The binder covers a helical face of a Neisseria meningitidis phage associated protein, where leucines, isoleucines and alanines lie among charged side chains. It is a nanobody, a single antibody domain with three binding loops, CDR1, CDR2 and CDR3. Every structure here is computed, and changes in binding are judged from those predictions rather than from experiments.

The target sequence, which may be one domain of the protein: MTTPTPKPENPNRYRARDLSCTEFTQHLNFHLGNAFKYIWRYKEKGGREDLEKALWHLRRQRDDAPKFKKLKNKLYFKLSEKLDACGFDTDTKQLLAAILYAATE

The starting nanobody: EVQLVESGGGLVQTGGSLRLSCTASGSTFGFLRMGWYRQVPGTQYELVAGIDFLGDTNYEDSVKGRFTISRDNAKNTLYLQMNSLKPEDTGMYYCAGRLPSRRSDSWGQGTQVTVSS

Computed backbone of the complex, before any changes:
Amino acid sequence: MTTPTPKPENPNRYRARDLSCTEFTQHLNFHLGNAFKYIWRYKEKGGREDLEKALWHLRRQRDDAPKFKKLKNKLYFKLSEKLDACGFDTDTKQLLAAILYAATE
Amino acid sequence: EVQLVESGGGLVQTGGSLRLSCTASGSTFGFLRMGWYRQVPGTQYELVAGIDFLGDTNYEDSVKGRFTISRDNAKNTLYLQMNSLKPEDTGMYYCAGRLPSRRSDSWGQGTQVTVSS
């Protein structure tokens, strides 16, 4: 059990972003999930290096063409709505949305 | 929104070479779907070469084997190497690009290429 924050004017909302990321990545395969994670966090963690890691995973996804469970359209819509609510800048949101779409194909 | 600035145009003799550069703003450059377009004034834009974020390229038939599109993500720069230039390659060359989910491209201001015989 985690200790509650002492006084929450901004309770553990910062950490809720990590939990929100797994709400998306749990539905993605290894490469798409990792690419999503690296794009999700890059402005707060590794910057350009994280974006390069995301590109590496996307290239592997294309080249290795792994079998994976495709994201169904209803779930895609739900995740897209959740993504819109996360407060990302436009470019980051568009990259994350592109990964969700790639997962439907 | 990405901002694009082209350079490297100029006057060159038939059979010569030029390398166009397009520098982009922002840290998401590596994810852009990008291309080079050209136009003679009063005509439609013609796609010359394209490259997507996975590195897959496509070329207009008349430039295949002579032009090479490439990109350097570390420098936020797209290139067009133009070899064996012909007078019909003369025109204004534009860099354009977008993130995969965008509806429309951002465009640079263009750089003039003039091939004399």

Residues are numbered sequentially along each chain, not by an antibody scheme. All replacements are in the binder, and each trial is built on and compared with the current lead, initially the starting nanobody.

The first trial combines T28F and F31L in CDR1. Thr28 rests on the target's Leu95, while Phe31 lies against the target's Ile39, Leu51, Leu55, Leu58 and Leu95. The pair is predicted to impair binding and is dropped. The model cannot place the variant reliably. Leucine may underfill the ring's space, or a phenylalanine at 28 may crowd it.

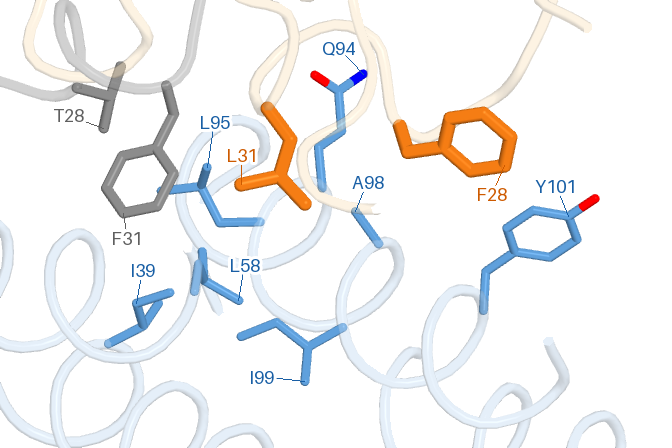
F31L and T28F near the target's Ile39, Leu58 and Leu95, with old side chains gray, new ones orange and target residues blue. The close-ups each come from a single predicted structure, whose polar contacts are dashed; the text follows the consensus of the predictions, so the two can differ.

Next come G30Y in CDR1 and P100F in CDR3. Gly30 only grazes the target's Leu55, and Pro100 sits on the target's Ala98. This variant scores above the start and becomes the current lead. Tyr30 spreads over the target's Arg48, Leu51, Glu52 and Leu55, and Phe100 reaches the target's Leu58, Ala98 and Ile99. The nanobody also shifts, losing hydrogen bonds to the target's Arg48 and Arg62, while its Ser27 gains bonds to the target's Tyr42 and Asp91. Covering more nonpolar surface probably drives the gain, though the two rings cannot be credited separately.

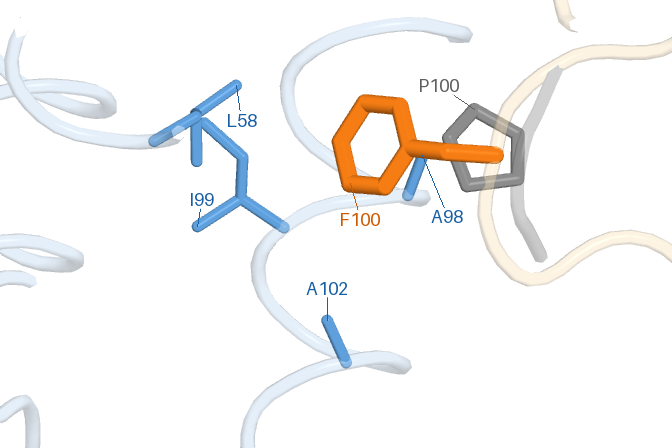
P100F near the target's Leu58, Ala98 and Ile99, with the old binder laid onto the new pose.

S101N changes a CDR3 serine that hydrogen-bonds to the backbone of the target's Ala98 and touches the target's Tyr101 and Ala102. It is predicted to be harmless but no help, so serine stays. Asn101 simply leans on Ala98, which suggests that the hydrogen bond is dispensable.

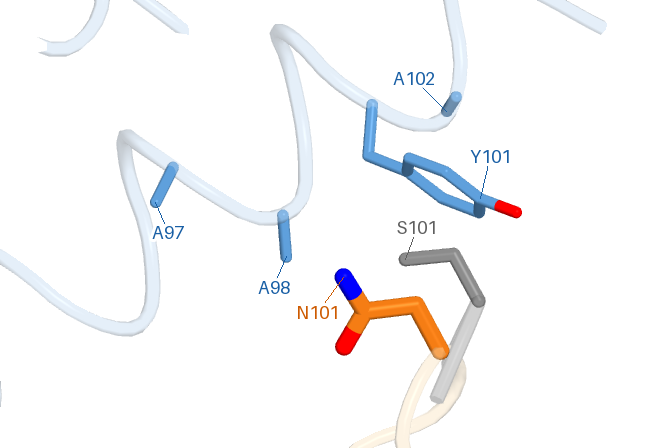
S101N beside the target's Ala98, Tyr101 and Ala102.

F100V shortens the CDR3 side chain that spans the target's Leu58, Ala98 and Ile99. The change is expected to hurt and is set aside. No dependable binding arrangement emerges. Valine is hydrophobic too, but like the original proline it probably lacks the reach to cover this patch.

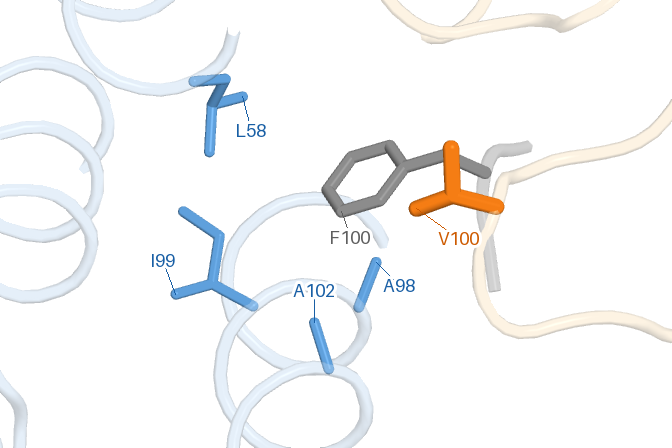
F100V near the target's Leu58, Ala98 and Ile99.

In CDR2, G55D adds an acid where glycine makes no lasting contact. The variant scores level with the current lead, which stands. Asp55 forms a salt bridge with the target's Arg59, but the binder's Phe53 and Phe100 both lose some packing. These effects may cancel, and an exposed salt bridge often adds little because water competes for both charges.

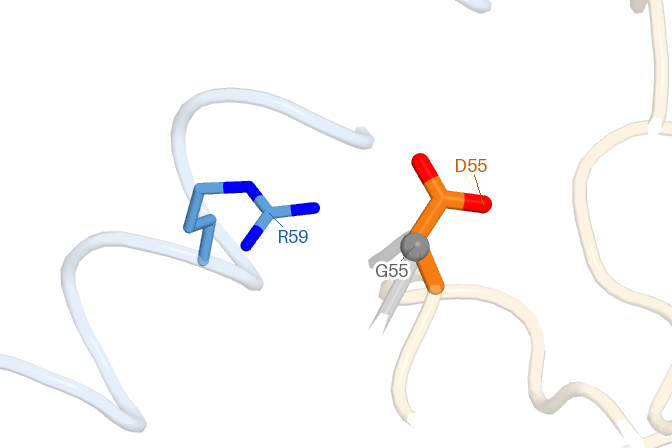
G55D with the target's Arg59.

F31R is then paired with S101N. Phe31 nestles among the target's Ile39, Leu51, Ala54, Leu55, Leu58 and Leu95, and Ser101 bonds to the backbone of the target's Ala98. Predicted binding is severely impaired, and the pair is discarded. The complex is too uncertain to read contacts from. Since S101N alone was neutral, arginine is the likely cause, bringing a charge into an oily pocket.

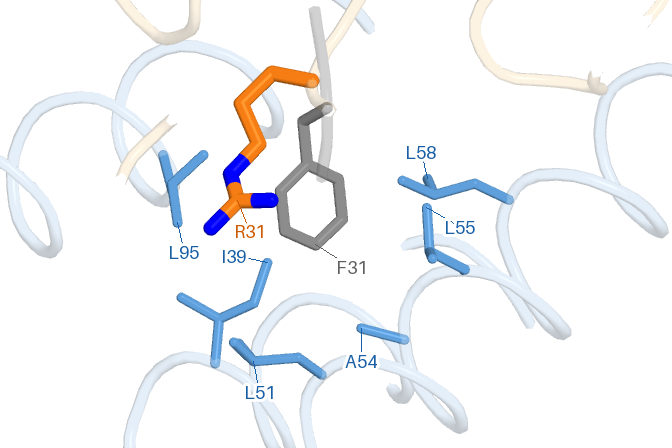
F31R among the target's Ile39, Leu51, Leu55 and Leu95, with the variant laid onto the earlier design's pose.

G26S adds a small polar side chain to CDR1, where glycine just brushes the target's Asp91. It is predicted to improve binding and joins the current lead. Ser26 hydrogen-bonds to Asp91, while the binder's Ser27 gives up its bonds to that residue and the target's Tyr42. The new bond may be better placed, or serine may steady a loop that glycine left flexible.

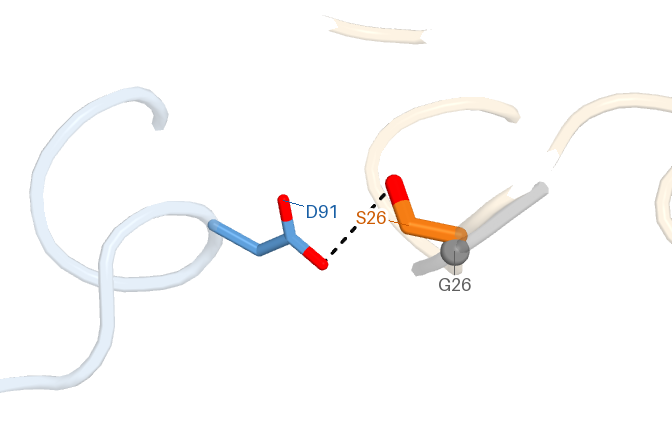
G26S with the target's Asp91.

The following trial joins S27N and F31I. Ser27 now lies only loosely against the target's Tyr42 and Leu51, while Phe31 still fills its pocket. The result scores far below the current lead and is not kept. Again the model finds no convincing placement. Branched isoleucine may be a poor match for a site that holds a flat ring, although Asn27 could contribute.

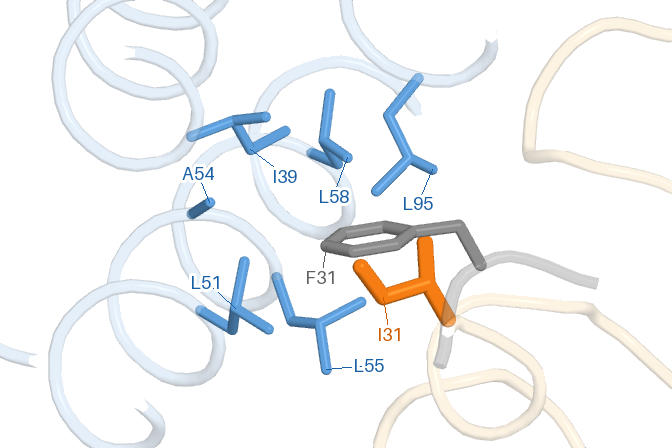
F31I among the target's Ile39, Leu51, Leu55, Leu58 and Leu95.

Y30E puts an acid in place of the ring lying across the target's Arg48, Leu51, Glu52 and Leu55. This is predicted to be very harmful, and tyrosine remains. Glu30 makes a salt bridge with Arg48 but loses the packing. Broad coverage seems to matter more here than pairing charges, and the target's Glu52 may also repel the acid.

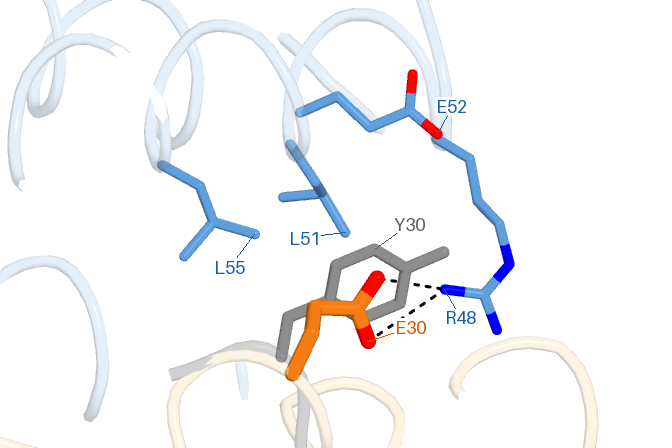
Y30E near the target's Arg48, Leu51, Glu52 and Leu55.

R33N alters a CDR1 arginine that has no consistent contact with the target. The replacement is expected to help and is carried into the current lead. Asn33 has no consistent contact either, so the contacts do not explain the gain.

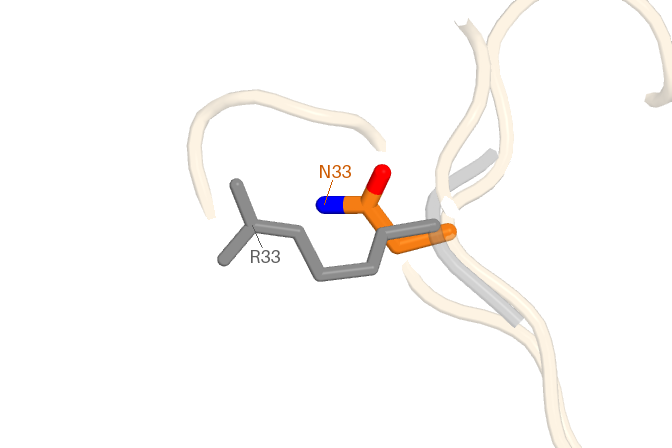
R33N, with no target residue close enough to be drawn.

T28A and F53N are tried together. Thr28 lies on the target's Asp91 and Leu95, and Phe53 of CDR2 covers the target's Leu55 and Leu58. Scoring far below the current lead, the pair is rejected. Ala28 falls out of contact, Asn53 scarcely reaches Leu55, and the binder's Asp56 loses its salt bridge to the target's Arg62. Both replacements remove packing, so either or both could be responsible.

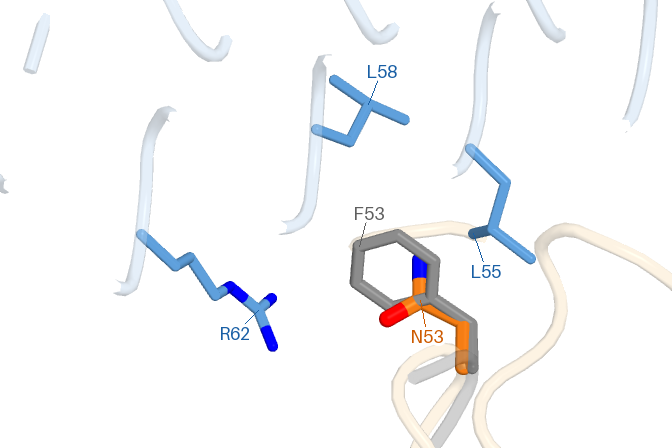
F53N near the target's Leu55, Leu58 and Arg62.

Another trial combines T28Y and S101D, changing the threonine on the target's Asp91 and Leu95 and the serine bonded to the target's Ala98 backbone. Together they are expected to hurt badly, and neither is kept. Tyr28 retains threonine's contacts and adds a hydrogen bond to the target's Gln94. Asp101 touches Ala98 without bonding to it, and the binder's Phe100 slips off the target's Ile99. Since Asn101 showed similar losses harmlessly in an earlier lead, the new charge or the bulk at 28 is a likelier cause.

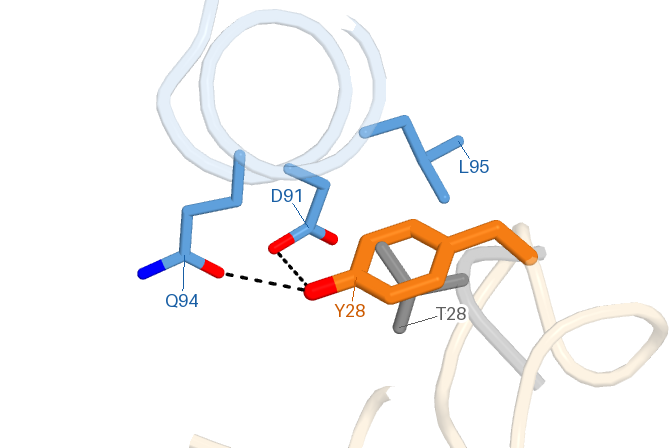
T28Y beside the target's Asp91, Gln94 and Leu95.

F53E comes with R103V. Phe53 sits on the target's Leu55 and Leu58, whereas Arg103 of CDR3 only skims the target's Tyr101. The prediction is for much poorer binding, so the current lead is unchanged. Glu53 hardly meets Leu55, Val103 makes no steady contact, and the binder's Thr28 loses its packing. A charge is a poor partner for leucines, which makes position 53 the likelier source, though it is not isolated.

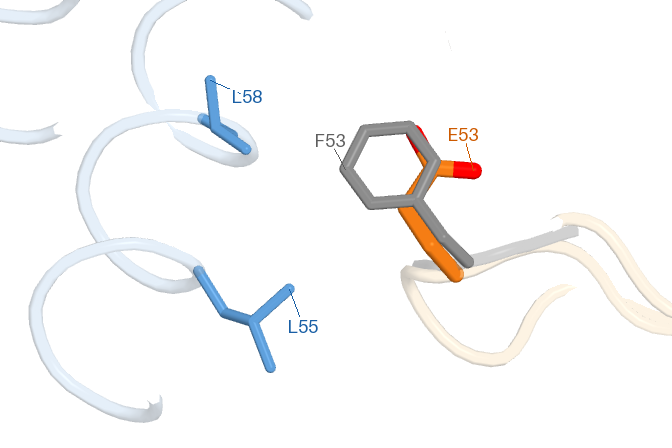
F53E near the target's Leu55 and Leu58.

L54I and D56L both fall in CDR2. Leu54 lies along the target's Arg59 and Arg62, with a backbone hydrogen bond to Arg59, and Asp56 pairs with Arg62. The combination is predicted to be harmful and is left behind. Ile54 keeps the packing but not the hydrogen bond, and Leu56 finds no partner. Losing these polar links plausibly accounts for the decline.

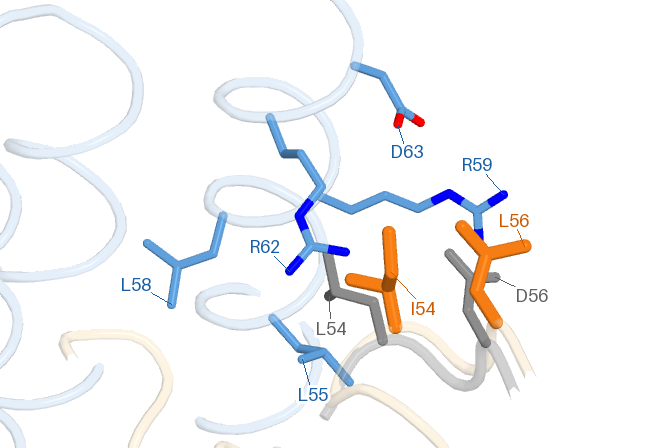
L54I and D56L near the target's Arg59 and Arg62.

S27N returns, now with L99N in CDR3. Ser27 lightly touches the target's Tyr42 and Leu51, and Leu99 rests against the target's Gln94. This variant scores below the current lead and is passed over. Asn27 hydrogen-bonds to the target's Arg48 and meets Leu51, while Asn99 only grazes the target's Gln94 and Ala98. The lost leucine packing may outweigh the new bond. Because a pose survives with Asn27 here, F31I looks more responsible for the earlier uncertain complex.

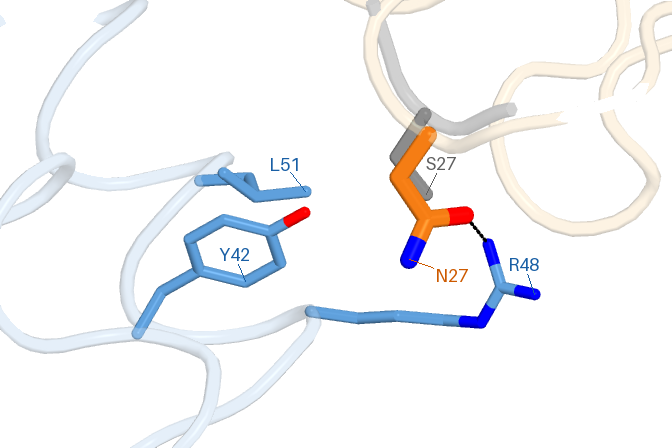
S27N beside the target's Tyr42, Arg48 and Leu51.

L54D and S101I replace the leucine lying along the target's Arg59 and Arg62 and the serine bonded to the target's Ala98. They are predicted to impair binding greatly and are not adopted. The model offers no trustworthy complex. Aspartate may look suited to arginines, but it forfeits leucine's packing against their long carbon chains, and isoleucine may also crowd position 101.

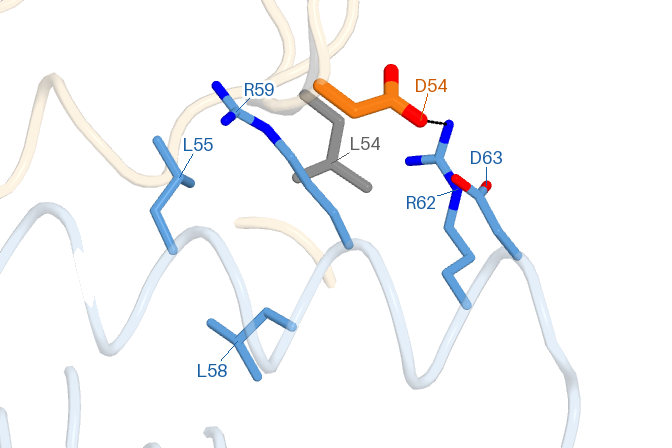
L54D near the target's Leu58, Arg59 and Arg62.

S104T adds a methyl group to a CDR3 residue with no regular target contact. Predicted binding is essentially unchanged, and serine stays. Thr104 also remains clear of the target, so the extra group probably has nothing to act on.

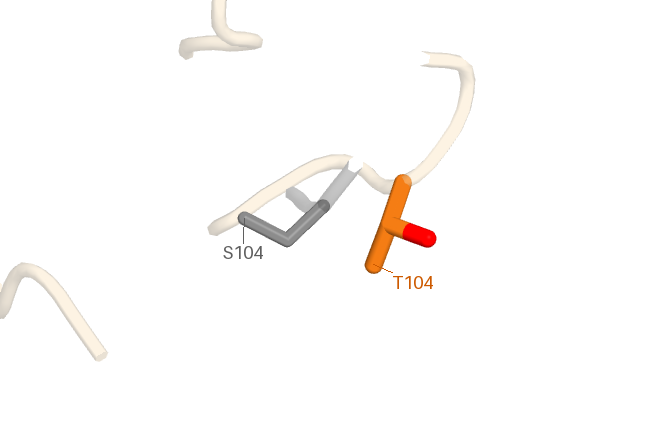
S104T, with no target residue near enough to be drawn.

The best design overall carries G26S, G30Y, R33N and P100F. It scores far above the start, and its interface is predicted with confidence.

Its sequence: EVQLVESGGGLVQTGGSLRLSCTASSSTFYFLNMGWYRQVPGTQYELVAGIDFLGDTNYEDSVKGRFTISRDNAKNTLYLQMNSLKPEDTGMYYCAGRLFSRRSDSWGQGTQVTVSS

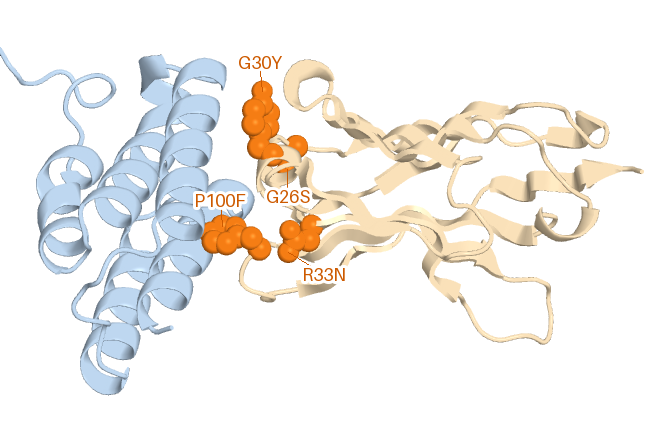
The whole final complex, with the target pale blue, the binder pale orange and side chains that differ from the start as orange spheres.

Above all, the predictions favor aromatic rings over this target's hydrophobic surface. The binder's Phe31 fills the pocket formed by the target's Ile39, Leu51, Ala54, Leu55, Leu58 and Leu95. Around it, Tyr30 covers the target's Leu51 and Leu55, Phe53 covers Leu55 and Leu58, and Phe100 covers Leu58, Ala98 and Ile99. Smaller or charged substitutes look unfavorable, most directly at 30 and 100, since 31 and 53 changed only alongside other positions.

At the edges, the models favor a small hydrogen-bond donor at binder position 26 for the target's Asp91, and asparagine over arginine at 33, for unclear reasons. Paired trials suggest keeping a modest threonine at 28, leucines at 54 and 99, and an acid at 56, which joins the binder's Asp52 in pairing with the target's Arg62. A small, neutral polar residue suits position 101. The main thing to avoid is giving up hydrophobic packing for a salt bridge or hydrogen bond at the rim.